Engineer: The target is methylated-DNA--[protein]-cysteine S-methyltransferase from Verrucomicrobiota: MLCYDTYVLGNLTCTYVFTDVGLVSFEPEAKATKWRPSADWRRRLDDHFSGKSKLTDFDMAGTAFQKTVWRAIADIPRGETRTYTELAQIVGKPKAARAVASACAQNPLLFVIPCHRVVAKHGLGGYKYGTALKQQLLEQELC

The starting antibody Fv, numbered sequentially along each chain, is: VH: EVQLVESGGNLVQPGGSLRLSCEVSGFTISSYNMSWVRQAPGQGLEWLSIIYLYGQKHYAESVKDRFTISRPDSKNTLYLQMNSLRAEDTGTYFCARQNYKLGNGIDVWGQGTTVTVSS VL: DIQMTQSPSSLSASVGDRVTITCQASQDIDDDLNWYQQKPGKAPKLLIYGASNLYTGVSSKFSGSGSGTHFTLTISSLQPEDIATYYCQQTYSSTVSFGGGTKVEIK

A model of the two together, with the target as the first chain:
């Protein structure tokens, strides 16, 4: 059964979808969906974003490689970054930096899986929702 | 304070088996890529196997299908199971911590354990 | 597998000499090359990572350069404590491999 809710992060109203298994999507847009509205996840998200606990219950669609990359990204602490090459080393596919970047772009759980913390060797790299937002998020995490 | 201590090296006959252990202190083993490297007497370094942070395993062709690297979840210990041993497997076996922030360089080495394969 | 060829296999030089060791990869490995020093009877130590980055605590008399297939390690002024065998290692592929080593001695 698919449920949804909205969640406010700073100036952004996000929309997320979940099942009894876990989070399915987290997007930086306020939108209504046809799924059942449910507030059951608000406390978990509050605890995650405040640092009181870490979410691990995900119900993501993707390849085994994508899920491994997303797990490795989820483990990057606030205030730290990894390069695409470093992440490729971490997941055991050192030649797969392009495939790592593609997995980052296909992240279904924006902010919850912090792909903004994955950068190029020389610069920010890309970001699904624009490099200005990526830079803002990284700067906020240094404080 | 960071240490790798290898054990289990011994004299074995060709065709025999050994299990090497590497006990780790001063860090969490699952936070790094881990390797086994050997050195035959008077010879160079030969990489044998690596286990990456999230469990991906790779082997040098010379030991593929004979050696198995493992890192059980509940222990701070790296293992190398060596089967079907040959005379050319004789050497010193090093446990190695590979650091992905240093170009996957080996920033910590053990002192090694000696394996001799002889009839 | 990626083959790493070091040259020379051994060399002998005088105290104060500039020493250069080379490492050639069988394919382009970008800058994914590390250098190690191993003194007799000891475990190796990391000197250089990512072709040119000096590891913490390593003397600046060591320097590395190169990318692609050709790499060098330079010792600017050889001293007795630098008697060792030096190894390169590629980490470009998931099967990381070493060069054959270069033994450095003093005349």
């Amino acid at each position: 059964m698919l449920c949804y809710d909205t969640y406010v992060l700073g100036n952004l109203t996000c929309t997320y979808v979940f099942t009894d298994v876990g989070l399915v999507s987290f997007e930086p847009e306020a939108k209504a969906t046809k799924w059942r509205p449910s507030a059951d996840w608000r406390r978990r998200l509050d605890d995650h974003f405040s640092g009181k606990s870490k979410l691990t219950d995900f119900d993501m669609a993707g390849t085994a490689f994508q899920k491994t990359v997303w797990r490795a990204i989820a483990d990057i602490p606030r205030g730290e970054t990894r390069t695409y090459t470093e992440l490729a080393q971490i997941v055991g596919k050192p030649k797969a930096a392009r495939a790592v970047a593609s997995a980052c772009a296909q992240n279904p759980l924006l902010f919850v899986i912090p792909c903004h913390r994955v950068v190029a060797k020389h610069g920010l790299g890309g970001y699904k929702y624009g490099t200005a937002l990526k830079q803002q998020l990284l700067e906020q995490e240094l404080c | 304070e960071v240490q790798l201590v290898e054990s289990g090296g011994n004299l074995v006959q060709p065709g025999g088996s050994l299990r090497l252990s590497c006990e780790v202190s001063g860090f969490t083993i699952s936070s790094y890529n881990m390797s086994w490297v050997r050195q035959a007497p008077g010879q160079g370094l030969e990489w044998l196997s690596i286990i990456y942070l999230y469990g991906q395993k790779h082997y040098a062709e010379s030991v593929k299908d004979r050696f198995t690297i493992s890192r059980p979840d509940s222990k701070n210990t790296l293992y190398l199971q060596m089967n079907s041993l040959r005379a050319e497997d004789t050497g010193t076996y090093f446990c190695a911590r590979q650091n992905y922030k240093l170009g996957n360089g080996i920033d910590v080495w053990g002192q090694g354990t000696t394996v001799t394969v002889s009839s | 597998d990626i083959q790493m060829t070091q040259s020379p296999s051994s060399l002998s030089a005088s105290v104060g000499d500039r020493v250069t060791i080379t490492c050639q990869a069988s394919q382009d490995i970008d800058d994914d090359l590390n250098w190690y020093q191993q003194k007799p009877g000891k475990a190796p130590k990391l000197l250089i990572y990512g072709a040119s980055n000096l590891y913490t605590g390593v003397s600046s008399k060591f320097s590395g350069s190169g990318s692609g297939t050709h790499f060098t390690l330079t010792i600017s002024s050889l001293q007795p404590e630098d008697i060792a065998t030096y190894y390169c290692q590629q980490t470009y592929s998931s099967t990381v491999s070493f060069g054959g080593g270069t033994k450095v001695e003093i005349k």

Analyst: Every structure and binding effect here is a computational prediction, not a measurement.

Engineer: With H: and L: marking the binder's heavy and light chains, would H:N104→Y/L:T91→I/L:S94→I hurt how it sticks?

Analyst: Yes, it's predicted to hurt, so the starting design remains the parent. There, H:N104 and L:T91 hydrogen-bond with target Q89, and L:S94 grazes target G92 and P94. The variant has no reliable placement. Bulkier side chains may crowd the site, but no substitution can be blamed individually.

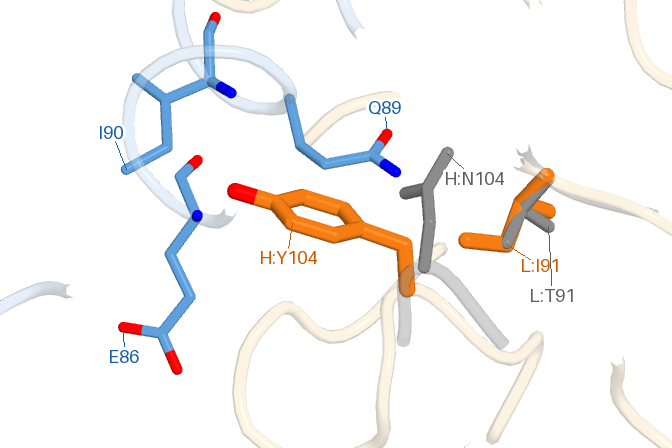
H:N104→Y/L:T91→I overlaid on the parent's pose near target E86, Q89 and I90, with old side chains gray, new ones orange and target residues blue. Only one of the repeated predictions is pictured each time, with dashes for its possible hydrogen bonds; the text goes by what most predictions agree on, which may be fewer bonds.

Engineer: Does H:L53→V impair binding?

Analyst: No, it improves predicted binding and becomes the parent. Valine in CDR-H2 rests against target I90, as leucine does. Elsewhere, H:Q56 loses its packing with target G92, and H:Y100 with target R82, so the contacts don't explain the gain.

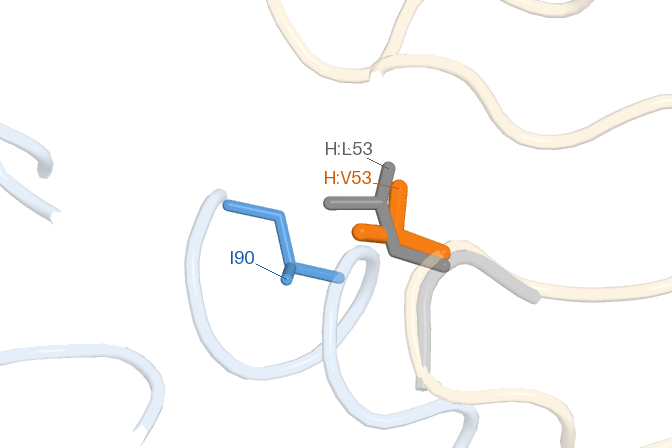
H:L53→V beside target I90.

Engineer: Is the L:S94→Y variant predicted to bind more strongly?

Analyst: No, it appears to bind far more weakly, and the parent stays. This CDR-L3 serine hydrogen-bonds to the backbone of target G92 and lies against P94. With tyrosine, no convincing complex emerges, perhaps because the ring cannot fit so near the target's loop.

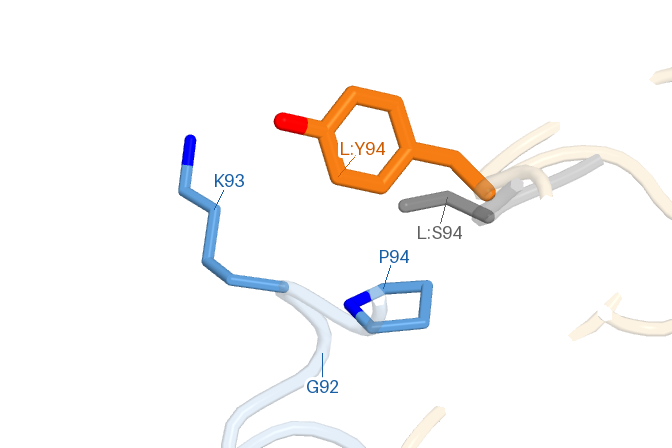
L:S94→Y beside target G92, K93 and P94.

Engineer: Is binding increased, decreased or unchanged with H:K101→Y/H:N104→H/L:Y92→W?

Analyst: Greatly decreased in the prediction, so the design is dropped. In the parent, H:K101 sits near the similarly charged target R82, H:N104 hydrogen-bonds to target Q89, and L:Y92 leans on target K95. The variant's placement is uncertain. The added rings may cost more than any relief of charge repulsion gains.

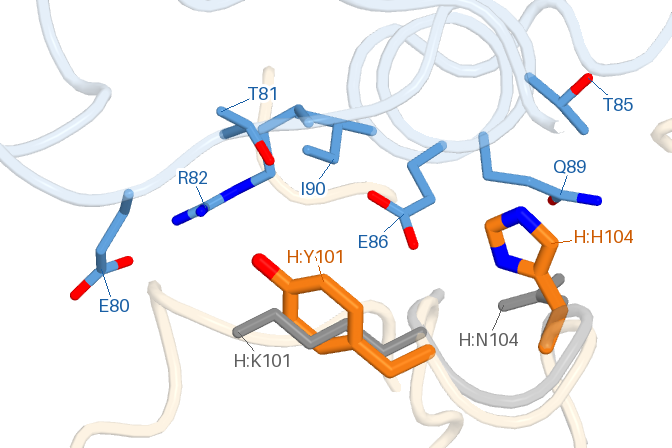
H:K101→Y/H:N104→H overlaid on the parent's pose near target R82, E86 and Q89.

Engineer: Should H:Y52→N go into the affinity-maturation round?

Analyst: No; it's predicted to undermine binding severely. The CDR-H2 tyrosine lies across target Q89 and G92, and the asparagine variant finds no dependable binding position. A short amide probably cannot replace the ring's broad surface.

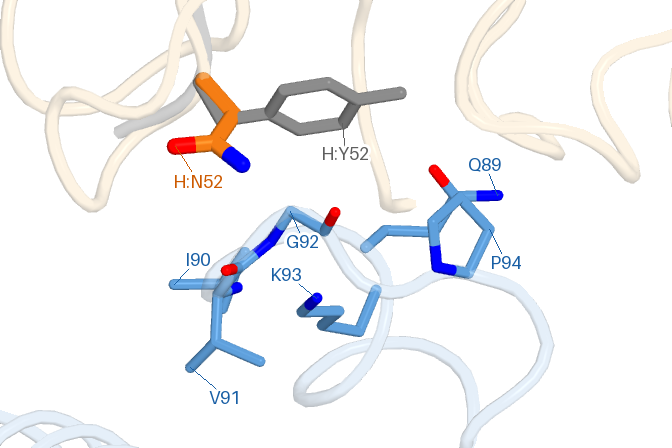
H:Y52→N overlaid on the parent's pose near target Q89 to P94.

Engineer: Would H:Y52→E hurt binding?

Analyst: Yes, it's predicted to hurt badly, so tyrosine stays. Again, removing the ring from target Q89 and G92 leaves no trustworthy complex. Neutral and charged replacements both fail, which suggests that lost packing is the shared cause.

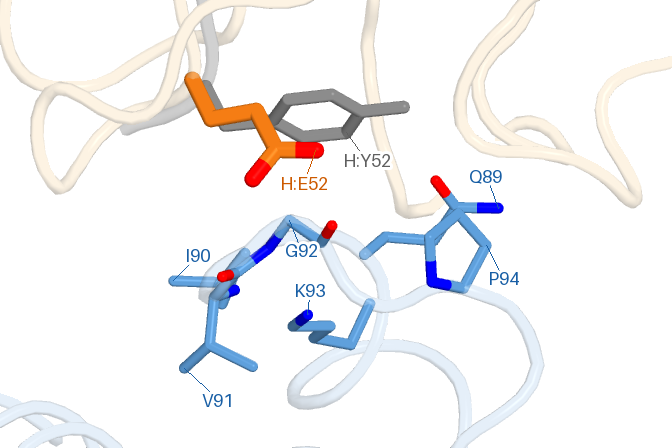
H:Y52→E overlaid on the parent's pose near target Q89 to P94.

Engineer: Does H:Y100→V impair binding?

Analyst: No, modelled binding improves, making this the parent. The CDR-H3 tyrosine contacts target E86 and I90. Valine keeps those and adds Q89, while H:K101 gains packing with target E86. A compact, branched side chain may let the loop settle closer to the target helix.

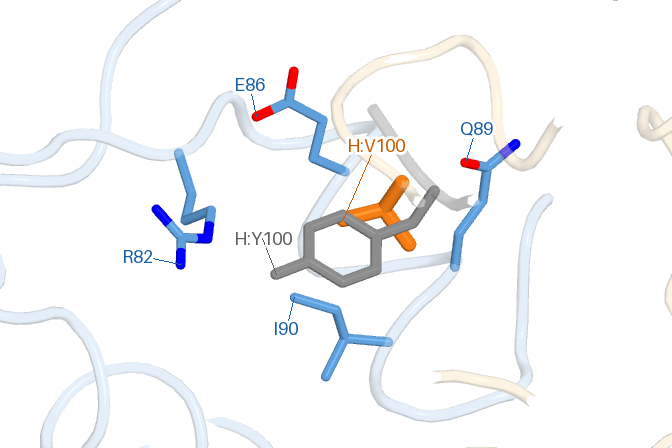
H:Y100→V beside target R82, E86, Q89 and I90.

Engineer: Is the L:T91→I variant predicted to bind more strongly?

Analyst: No, it appears comparable and isn't kept. The CDR-L3 threonine only brushes target Q89 and P94 in this parent. Isoleucine shows a backbone hydrogen bond to Q89, but so does threonine in the starting design. This tolerance hints that the earlier loss involving L:T91→I comes from its companion substitutions, though the parent differs.

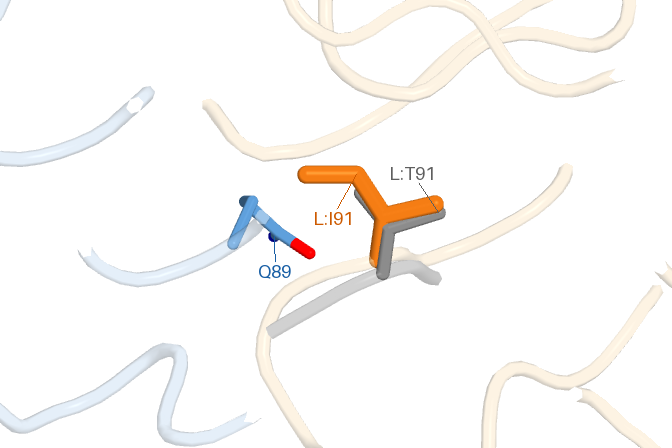
L:T91→I beside target Q89.

Engineer: How would you classify the effect of H:Q56→R?

Analyst: Predicted binding is essentially unchanged, so the parent stands. Arginine keeps this CDR-H2 glutamine's contact with target G92 and also reaches K93. Repulsion between the positive charges may offset the added packing.

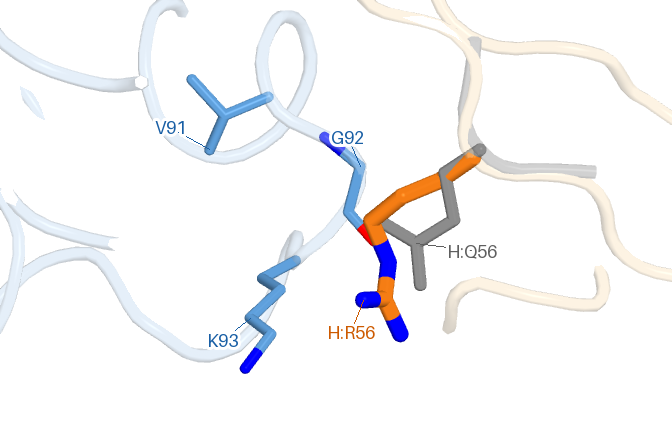
H:Q56→R beside target V91, G92 and K93.

Engineer: Should H:V100→L be carried forward?

Analyst: No; it's expected to weaken binding sharply. Valine nestles against target E86, Q89 and I90, whereas the leucine variant cannot be placed reliably. Size alone is no explanation, since the larger tyrosine is accommodated in earlier designs. Leucine's branching, farther from the backbone, may fit poorly.

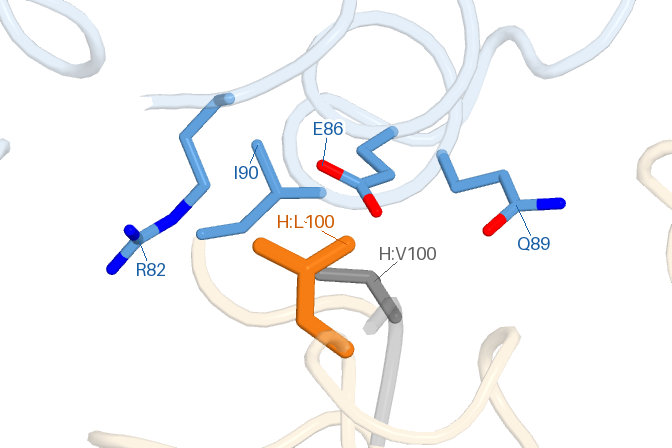
H:V100→L beside target R82, E86, Q89 and I90.

Engineer: Would L:Y92→Q hurt how the binder sticks?

Analyst: No, no real effect is predicted, and the parent stays. This CDR-L3 tyrosine rests on target K95, while glutamine only skims P94 and K95. The ring's contact apparently contributes little.

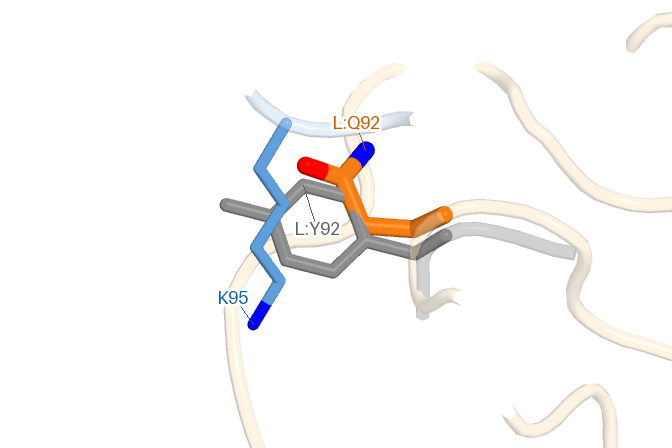
L:Y92→Q beside target K95.

Engineer: Does H:Y54→E/H:N104→A/L:S94→D impair binding?

Analyst: Yes, predicted binding is heavily impaired, and the design is discarded. In the parent, H:Y54 contacts target T68, R71, A72 and I90, and hydrogen-bonds to D75 and the R71 backbone. H:N104 meets target Q89, and L:S94 meets target P94. The variant has no credible arrangement. Lost packing or poorly placed negative charges could be responsible, but the substitutions can't be separated.

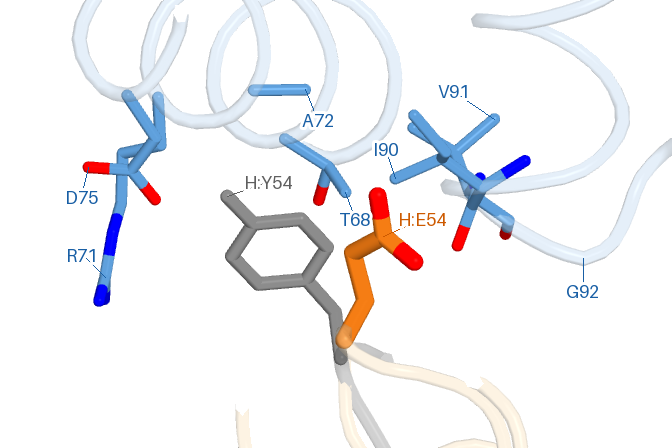
H:Y54→E overlaid on the parent's pose near target T68, R71, A72, D75 and I90.

Engineer: Is the H:Y54→A variant predicted to bind more strongly?

Analyst: Yes, it appears to, and it becomes the parent. The tyrosine's contacts along the target helix from T68 to D75 disappear, as does the salt bridge from L:D31 to target K121. Alanine instead touches target V91 and forms a backbone-to-backbone hydrogen bond with I90. Removing the ring plausibly lets the CDR-H2 main chain approach more closely.

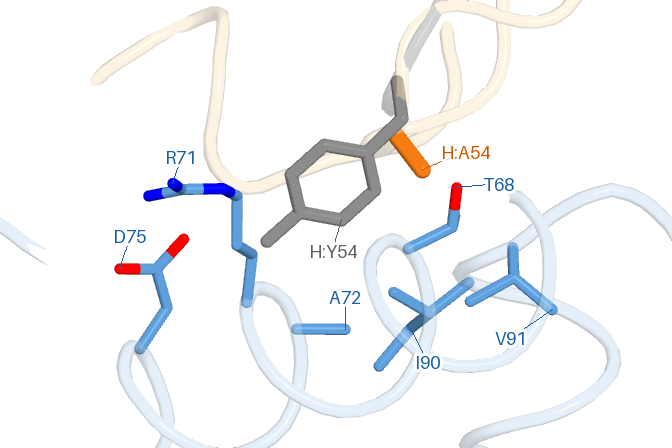
H:Y54→A beside target R71, D75, I90 and V91.

Engineer: Is binding increased, decreased or unchanged with L:D32→E/L:S93→D/L:V96→K?

Analyst: Increased, by prediction, and all three enter the parent. L:32 in CDR-L1 goes from no stable contact to grazing target T85 and Q89. In CDR-L3, L:93 goes from brushing target P94 to lying against K95, whose charge may suit aspartate. L:96, previously without a lasting contact, now hydrogen-bonds to target Q89. L:D31 also regains its bridge to target K121, and H:K101 gains packing with target R82. The credit belongs to the set.

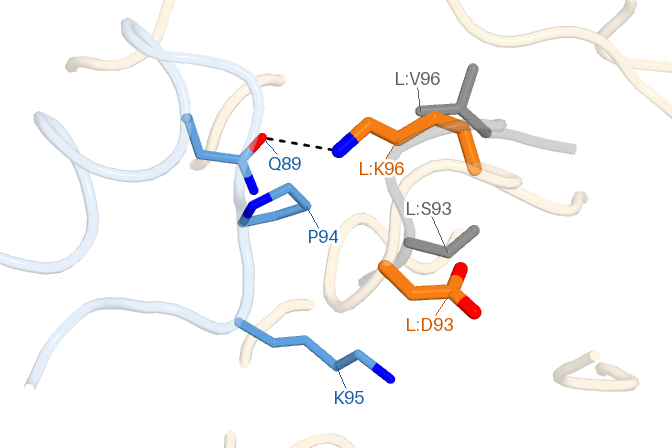
L:S93→D/L:V96→K beside target Q89, P94 and K95.

Engineer: Should H:Q56→D go into the affinity-maturation round?

Analyst: Optional; predicted binding seems unaffected, so glutamine stays. It lightly touches target T68, V91 and G92, while aspartate forms a salt bridge with K93. Neither charge helps here, possibly because water competes for these interactions.

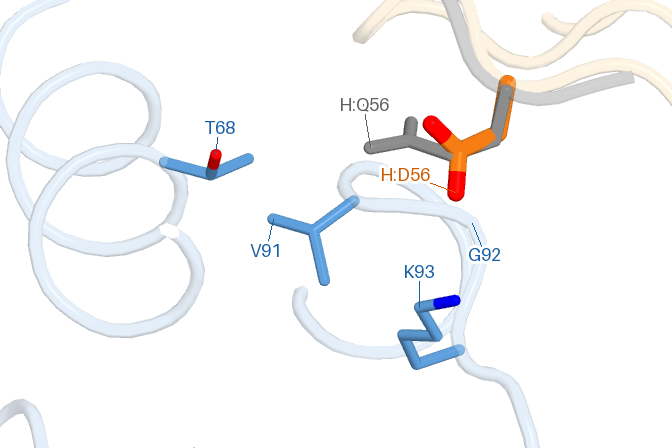
H:Q56→D beside target T68, V91, G92 and K93.

Engineer: Would L:Y92→G hurt binding?

Analyst: No, the prediction shows little change, and the parent is retained. The ring's packing with target K95 gives way to faint contact with P94 and K95, while L:E32 gains a hydrogen bond to target Q89. As with glutamine, the ring looks dispensable.

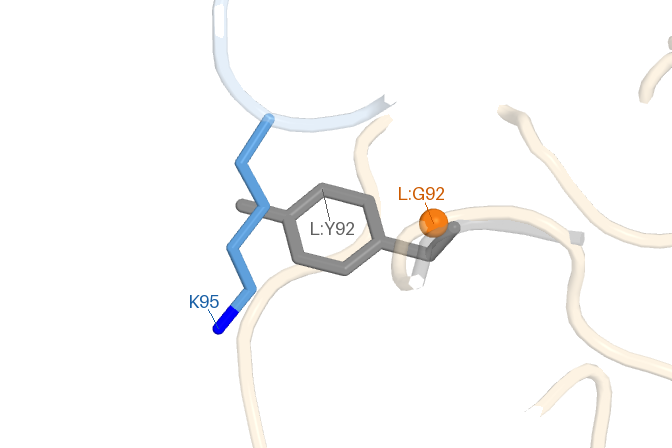
L:Y92→G beside target K95.

Engineer: Which design is best overall?

Analyst: The one carrying H:L53→V/H:Y54→A/H:Y100→V/L:D32→E/L:S93→D/L:V96→K. It is predicted to bind far better than the start, with a confidently modelled interface.

Its sequence is: VH: EVQLVESGGNLVQPGGSLRLSCEVSGFTISSYNMSWVRQAPGQGLEWLSIIYVAGQKHYAESVKDRFTISRPDSKNTLYLQMNSLRAEDTGTYFCARQNVKLGNGIDVWGQGTTVTVSS VL: DIQMTQSPSSLSASVGDRVTITCQASQDIDDELNWYQQKPGKAPKLLIYGASNLYTGVSSKFSGSGSGTHFTLTISSLQPEDIATYYCQQTYDSTKSFGGGTKVEIK

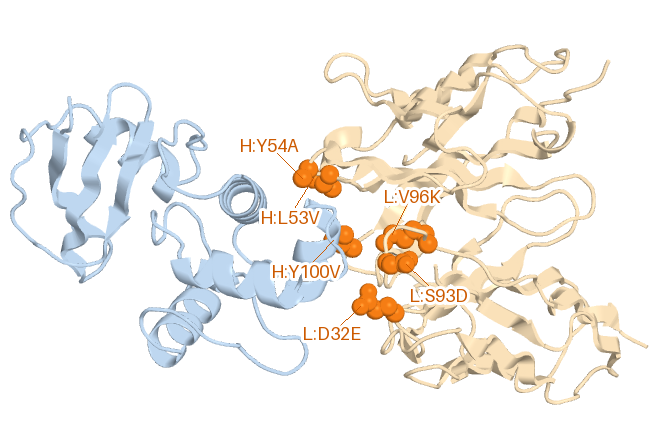
The whole final complex, with the target pale blue, the binder pale orange and side chains that differ from the start as orange spheres.

Engineer: What does this target want from a binder?

Analyst: The predictions favor a close fit around target E86, Q89 and I90 and the loop that follows. Target Q89 is central, hydrogen-bonding with H:N33, H:N104, L:T91 and L:K96. The preferred packing comes from tyrosine at H:52, valines at H:53 and H:100, and a small alanine at H:54. Around that core, H:K101 pairs with target E86, L:D31 pairs with target K121, and L:D93 meets target K95, though L:D93 and L:K96 are supported only together with L:E32.

H:56, L:91 and L:92 tolerate the substitutions tried without a predicted gain. The predictions disfavor smaller polar residues at H:52, leucine at H:100 and tyrosine at L:94. Replacing H:N104 also deserves caution, since every design that does so fares worse, although always alongside other substitutions.